# A nanobody against a Minwuia DUF6898 family protein

The surface this nanobody covers is a stretch of β-strands, with an acidic loop on one side and a helix on the other. It belongs to the target, a DUF6898 family protein from Minwuia, possibly just one domain of it. All structures and binding outcomes here are computed, not measured.

Target sequence: MSDVYLEYTVMDDMVRVAAIDEATGTEAILIGPVSAGRKALKQAAIQKLEYVLAKQAKAARSDTPRPGYWA

Starting nanobody: QVQLVESGGGLVQAGDSLRLSCAASGRTFSNYYMGWFRQALGKEREFVAVISSLGRATYYTDSVKGRFTISRDNAKNTVYLQMNSLKPEDTAVYYCARFSSGIIDITDPNDGADYWGQGTQVTVSS

Predicted structure:
Amino acid sequence: MSDVYLEYTVMDDMVRVAAIDEATGTEAILIGPVSAGRKALKQAAIQKLEYVLAKQAKAARSDTPRPGYWA
Amino acid sequence: QVQLVESGGGLVQAGDSLRLSCAASGRTFSNYYMGWFRQALGKEREFVAVISSLGRATYYTDSVKGRFTISRDNAKNTVYLQMNSLKPEDTAVYYCARFSSGIIDITDPNDGADYWGQGTQVTVSS
Repeated sequence: MSDVYLEYTVMDDMVRVAAIDEATGTEAILIGPVSAGRKALKQAAIQKLEYVLAKQAKAARSDTPRPGYWA
Repeated sequence: QVQLVESGGGLVQAGDSLRLSCAASGRTFSNYYMGWFRQALGKEREFVAVISSLGRATYYTDSVKGRFTISRDNAKNTVYLQMNSLKPEDTAVYYCARFSSGIIDITDPNDGADYWGQGTQVTVSS
């Protein structure tokens, strides 16, 4: 099981939480209101990181060209 | 359905200032966090700034801190980006975004933002 680092920054009524996978350096960074609670934001950030890591593993089996970006 | 319309972009010289505006439709504007992202030619869209629903808290990417200020006027359903001391590396299409939840993923904007504007071009010549 890879270690996950958590970084918290409080900015008035917002909290920034970064979940960082030690092995890959992959980050998921979430921002939410203080009223959501640091535990809820932590859990959301870890869950998002796990989703990103799983998606990266699946994408590594697909050689799909990337299109340009539009709004 | 919500529409976001950016304006205020243009061609300017390094050191100049610009103020971007993003007008939002709808009655519940004050319930949502708003943000600015930008995309330079050939690069991925990157986070610039975010402002809380009532405007009490802001957060900026490191490269714009001290130069850019995000603000909002909830009576006019508008969010602003005041850009001072512009540099050539600020050249990009700037996008306004609305976030449907109070939790915003700034590393993957496609998961958090439910509406995007069409973008306004900012070009900073040296």

Numbering is sequential along each chain, with no antibody scheme. At the start, the binder's CDR1 and CDR2 loops gather around the target's Met14. CDR3 pairs backbone to backbone with the target's Ile29 and Ile31, and its aspartates reach the target's Lys48. Every substitution is made in the current lead, the best nanobody so far.

1. With tyrosine 33 to phenylalanine and tyrosine 59 to threonine, is the design a stronger or weaker predicted binder than the start? Neither; it is about on par. Phe33 in CDR1 keeps the target's Met14 and adds Gly32 and Pro33. Thr59 in CDR2 touches the target's Met11 and Met14 but gives up Ile31 and a hydrogen bond to Arg16. Gains and losses may cancel, and the start remains the lead.

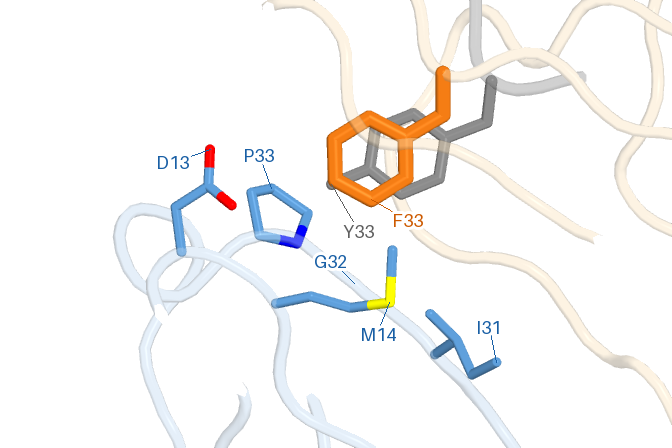
Tyrosine 33 to phenylalanine, with the old side chain gray, the new one orange, and target Met14, Gly32 and Pro33 blue. Only one of the repeated predictions is pictured each time, with dashes for its possible hydrogen bonds; a bond that most other predictions lack is treated as absent in the text.

2. If built, would a design with alanine 57 to lysine and threonine 107 to lysine beat the current lead? Probably not; it is predicted to fall short. Ala57 rests on the target's Met14, and Thr107 hydrogen-bonds to the backbone of its Ile29. The variant has no reliable modelled placement, so neither long, positive side chain can be singled out.

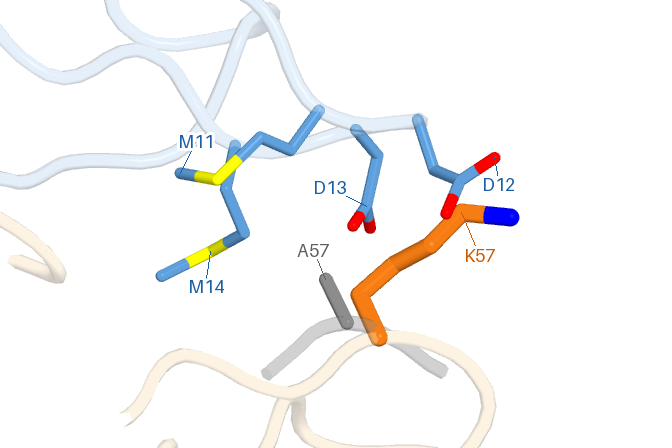
Alanine 57 to lysine, near target Met11, Asp13 and Met14.

3. Does leucine 54 to serine give better affinity than the current lead has? Yes, better predicted affinity. Leu54 in CDR2 makes no consistent contact, whereas Ser54 hydrogen-bonds to the target's Asp13. A small, polar side chain plausibly suits this acidic loop better than a bulky, oily one. This design becomes the lead.

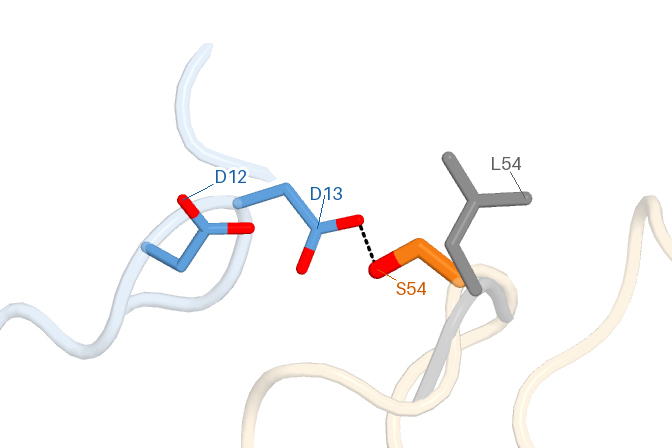
Leucine 54 to serine beside target Asp12 and Asp13, with the earlier binder overlaid on the new pose.

4. Consider arginine 56 to leucine with threonine 58 to arginine: does binding drop? Yes, the prediction drops. Arg56 forms a salt bridge with the target's Asp12, while Thr58 only grazes its Met11 and Met14. Removing that charge pair is a plausible cause, but the variant's position on the target is too uncertain to tell.

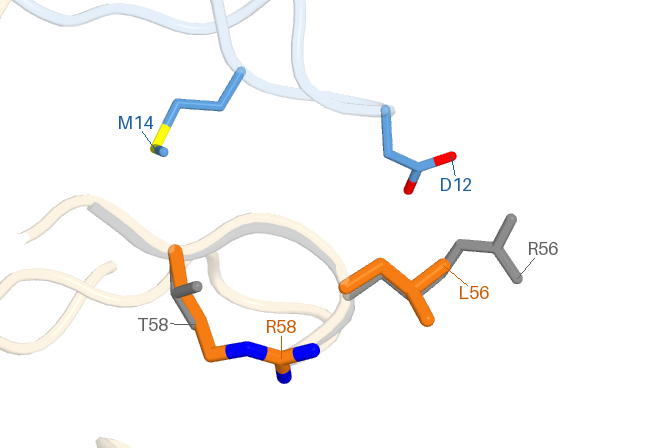
Arginine 56 to leucine and threonine 58 to arginine, overlaid on the earlier pose near target Asp12 and Met14.

5. Is glycine 102 to tyrosine a substitution to regret ordering? Probably; predicted binding gets worse. Gly102 in CDR3 skims the target's Ile31, Gly32 and Pro33, and the variant yields no dependable pose. The ring may lack room, or the loop may need glycine's flexibility.

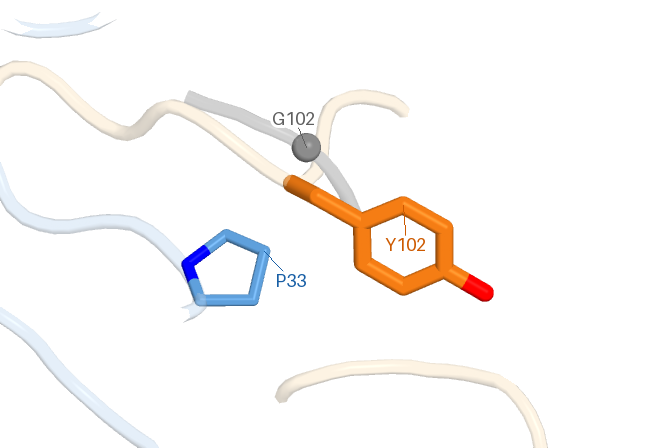
Glycine 102 to tyrosine, beside target Pro33.

6. Does tyrosine 33 to serine make a stronger or weaker binder than the current lead? Far weaker, by prediction. In the lead, Tyr33 lies against the target's Met14 and Ile31 and hydrogen-bonds to the backbone of Asp13. With serine, the complex cannot be modelled with confidence. Phenylalanine was tolerated in design 1, so the missing ring probably matters most.

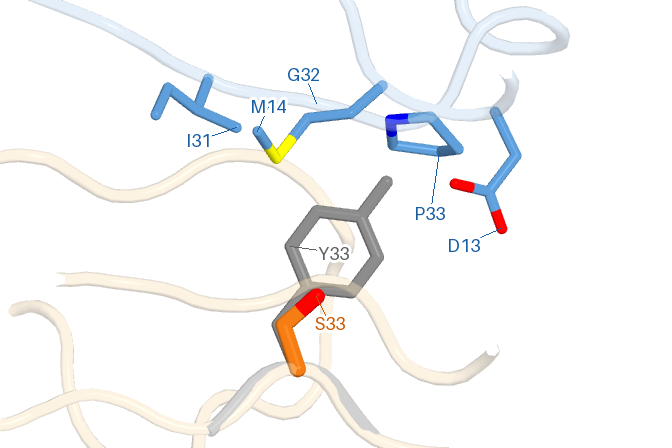
Tyrosine 33 to serine, overlaid on the earlier pose with target Asp13, Met14 and Ile31.

7. Would serine 54 to alanine with glycine 102 to leucine outdo the current lead? Probably not; the expected binding is weaker. Alanine cannot supply Ser54's hydrogen bond to the target's Asp13, and leucine adds bulk near its Pro33. No trustworthy pose emerges to separate the two effects, though the result echoes design 5.

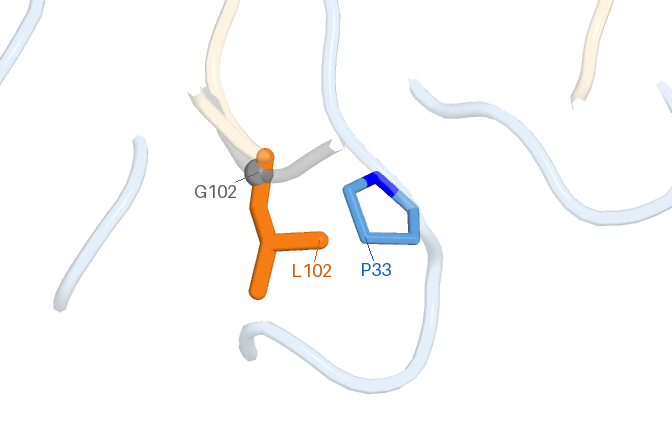
Glycine 102 to leucine, next to target Pro33.

8. Do alanine 57 to glycine and aspartate 105 to tyrosine improve affinity? Yes, the computed affinity is better. Position 57 trades packing on the target's Met11 and Met14 for a backbone hydrogen bond to Asp13. Tyr105 gives up aspartate's salt bridge but still lies against the target's Leu30 and Lys48, whose hydrocarbon stem can suit a ring. Either could be responsible, and both enter the lead.

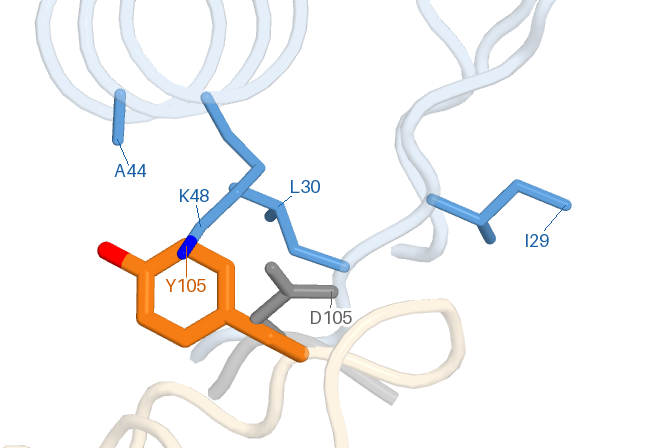
Aspartate 105 to tyrosine, with target Leu30, Ala44 and Lys48.

9. Take valine 50 to tyrosine with glycine 102 to methionine: does binding fall? Yes, it is predicted to fall. Tyr50 in CDR2 adds the target's Met14 to valine's contact with Ile31, and Met102 meets the target's Pro33. However, the binder's Arg56 loses its salt bridge to the target's Asp12, so the added bulk may be shifting the fit.

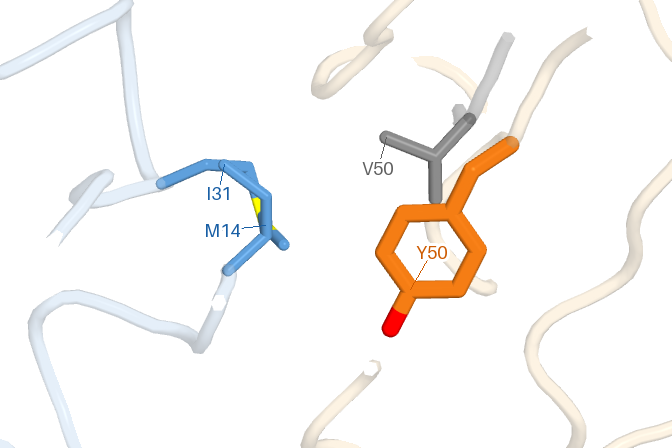
Valine 50 to tyrosine, near target Met14 and Ile31.

10. Would ordering tyrosine 105 to lysine with isoleucine 106 to valine be a cause for regret? Probably; modelled binding worsens. Val106 keeps isoleucine's contacts with the target's Ile29 and Ile31. Lys105 retains the target's Leu30 but loses Lys48. Repulsion between the lysines could contribute, as could valine's smaller size.

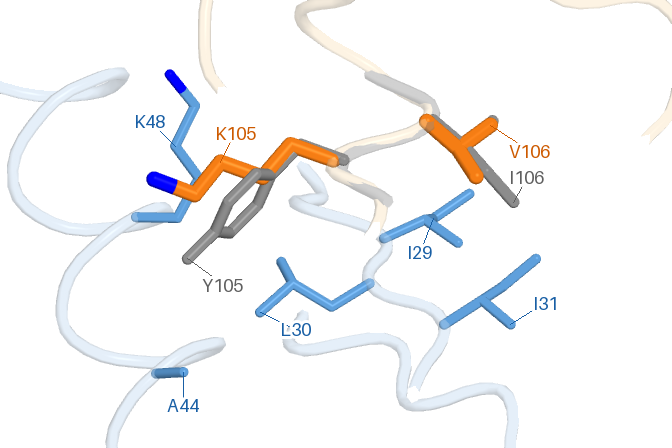
Tyrosine 105 to lysine and isoleucine 106 to valine, with target Ile29, Leu30, Ile31 and Lys48.

11. Is the aspartate 111 to tyrosine variant stronger or weaker than the current lead? Neither; the predictions are about level. Asp111 in CDR3 forms a salt bridge with the target's Lys48, while Tyr111 finds no lasting partner. That bridge seems dispensable, perhaps because the binder's Asp108 can also pair with the lysine. The lead is unchanged.

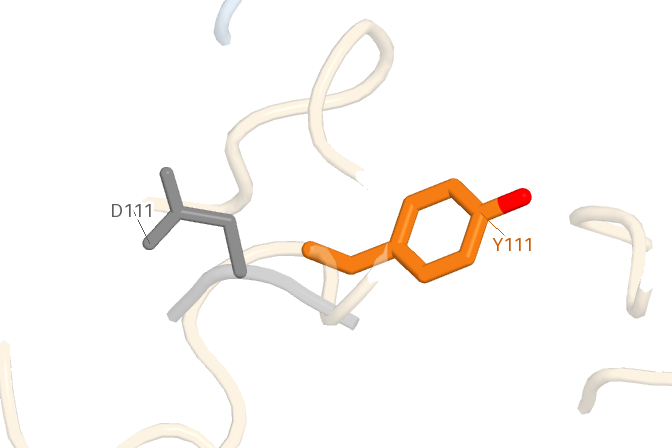
Aspartate 111 to tyrosine, with the earlier binder overlaid on the new pose and no target residue close enough to draw.

12. If made, would serine 54 to valine with tyrosine 105 to leucine beat the current lead? Probably not; it is expected to trail. Val54 only brushes the target's Asp13, where serine makes a hydrogen bond. Leu105 touches the target's Leu30 and Lys48 just as tyrosine does. An oily branch beside the acidic loop, or the loss of a flat ring, might explain the decline.

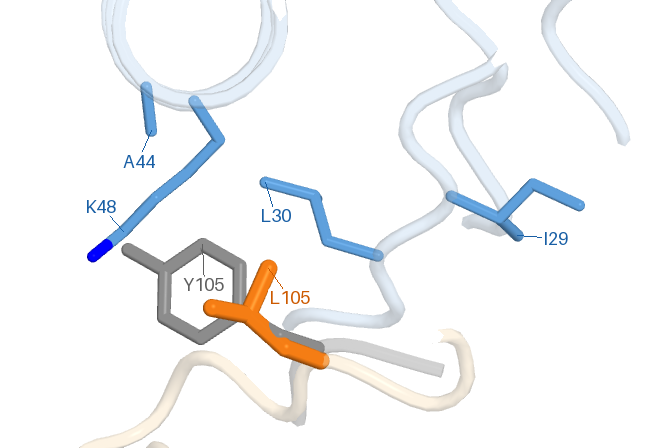
Tyrosine 105 to leucine, beside target Leu30 and Lys48.

13. Do serine 54 to alanine and tyrosine 59 to histidine give better affinity? No, about equal predicted affinity, so the lead stays. The hydrogen bonds to the target's Asp13 and Arg16 both disappear, while His59 preserves the packing on Met11, Arg16 and Ile31. Neither bond appears essential. Serine's advantage over leucine may therefore owe much to its small size.

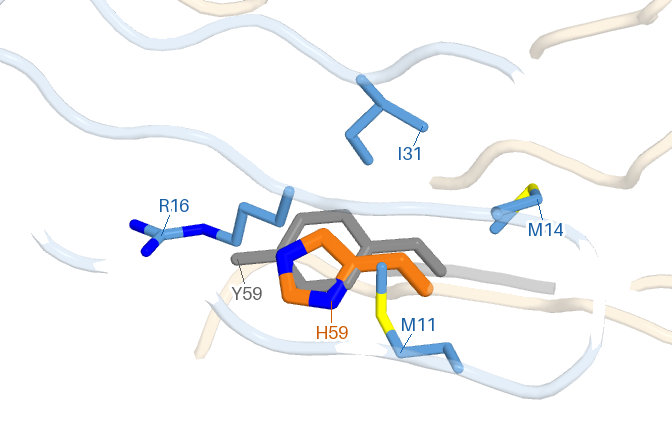
Tyrosine 59 to histidine, with target Met11, Arg16 and Ile31.

14. Judge tyrosine 33 to tryptophan: does binding drop? No, the prediction climbs. Tyr33 contacts the target's Met14 and Pro33 and hydrogen-bonds to the backbone of Asp13. Trp33 forgoes that bond but spreads over Met14, Ile31, Gly32 and Pro33. The broader ring likely covers this nonpolar patch more fully, and it joins the lead.

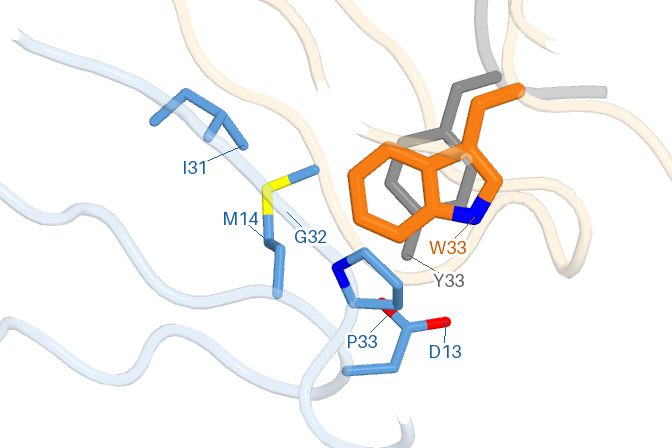
Tyrosine 33 to tryptophan, with target Met14, Ile31, Gly32 and Pro33.

15. Is isoleucine 103 to tryptophan with tyrosine 105 to glutamine an order to regret? Probably; computed binding gets worse. Trp103 keeps isoleucine's contacts with the target's Leu30 and Leu41 and adds Gly32, Pro33, Ala36 and Ala44. Gln105 holds the target's Leu30 but loses Lys48. Wider contact does not ensure a better prediction, though either substitution could be the cause.

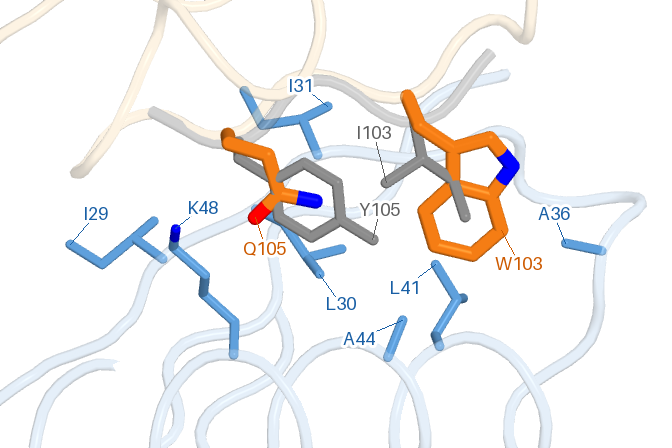
Isoleucine 103 to tryptophan and tyrosine 105 to glutamine, among target Leu30, Leu41, Ala44 and Lys48.

16. Does isoleucine 106 to methionine with threonine 107 to aspartate make a stronger or weaker binder? A far stronger one, as predicted. Met106 keeps the backbone bond to the target's Ile29 and the packing on Ile29 and Ile31. Position 107 leaves the target's Ala28 and Ile29 to form a salt bridge with Lys48, replacing those from the binder's Asp108 and Asp111. A better-placed charge, a more adaptable side chain, or both may account for the gain. The pair is carried forward.

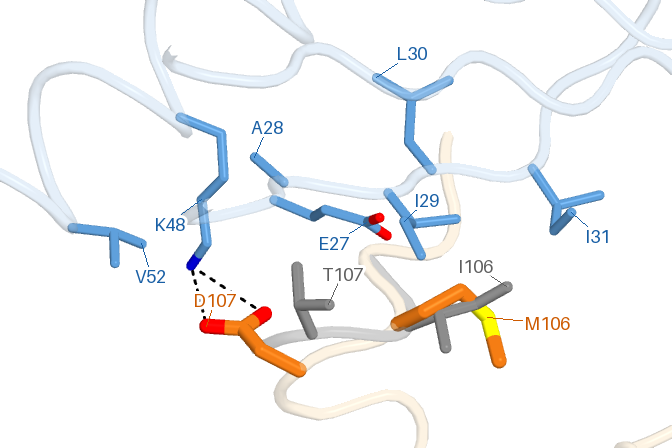
Isoleucine 106 to methionine and threonine 107 to aspartate, with target Ile29, Ile31 and Lys48.

17. Would methionine 106 to leucine, if built, beat the current lead? Probably not; it falls short in the prediction. Leu106 makes the same contacts with the target's Ile29 and Ile31, yet the target's Lys48 switches from the binder's Asp107 back to Asp108 and Asp111. Unbranched methionine may let the loop settle where Asp107 can reach the lysine.

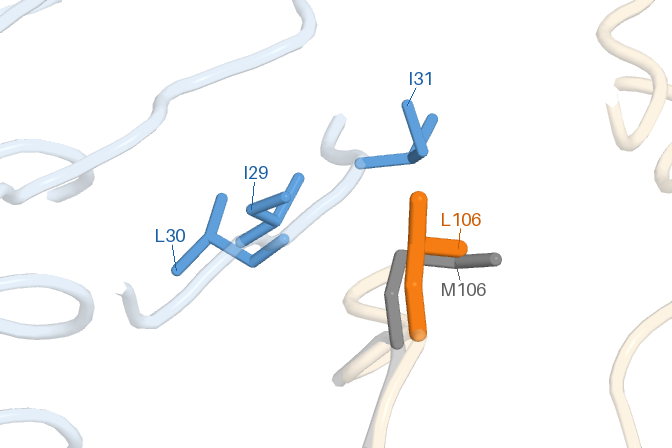
Methionine 106 to leucine, with target Ile29, Leu30 and Ile31.

Design 16 is the best overall, with a confidently modelled interface and far better predicted binding than the start. It carries Trp33, Ser54, Gly57, Tyr105, Met106 and Asp107.

Final nanobody: QVQLVESGGGLVQAGDSLRLSCAASGRTFSNYWMGWFRQALGKEREFVAVISSSGRGTYYTDSVKGRFTISRDNAKNTVYLQMNSLKPEDTAVYYCARFSSGIIYMDDPNDGADYWGQGTQVTVSS

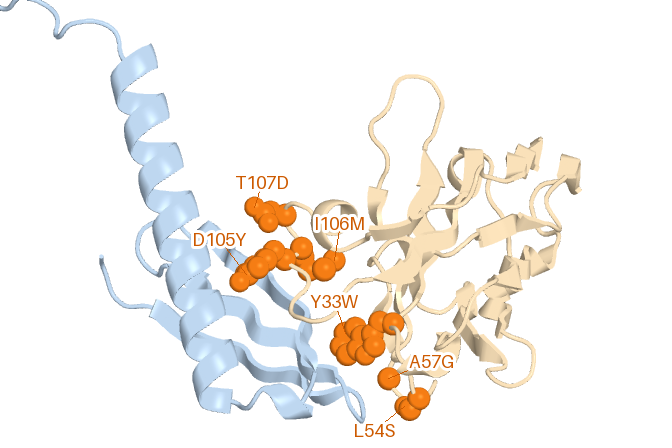
The final complex, with the target pale blue, the binder pale orange, and side chains that differ from the start as orange spheres.

Against this target, the predictions favor a large aromatic side chain at binder position 33, preferably tryptophan, over the target's Met14 and Ile31 to Pro33. Beside the target's acidic Asp12 and Asp13, they favor a small residue at 54 and retain Arg56 and Gly57, the latter two assessed only in paired substitutions. Binder position 59 is more tolerant.

In CDR3, the favored design pairs the backbones of Ile104 and Met106 with the target's strand and sets Ile103 against the target's Leu30 and Leu41. Tyr105 and Asp107 meet the target's Lys48 with a ring and a negative charge, though neither was tested alone. The predictions argue against shrinking position 33 to serine, enlarging Gly102, or putting leucine at 106, and more tentatively against placing lysines near the target's Lys48.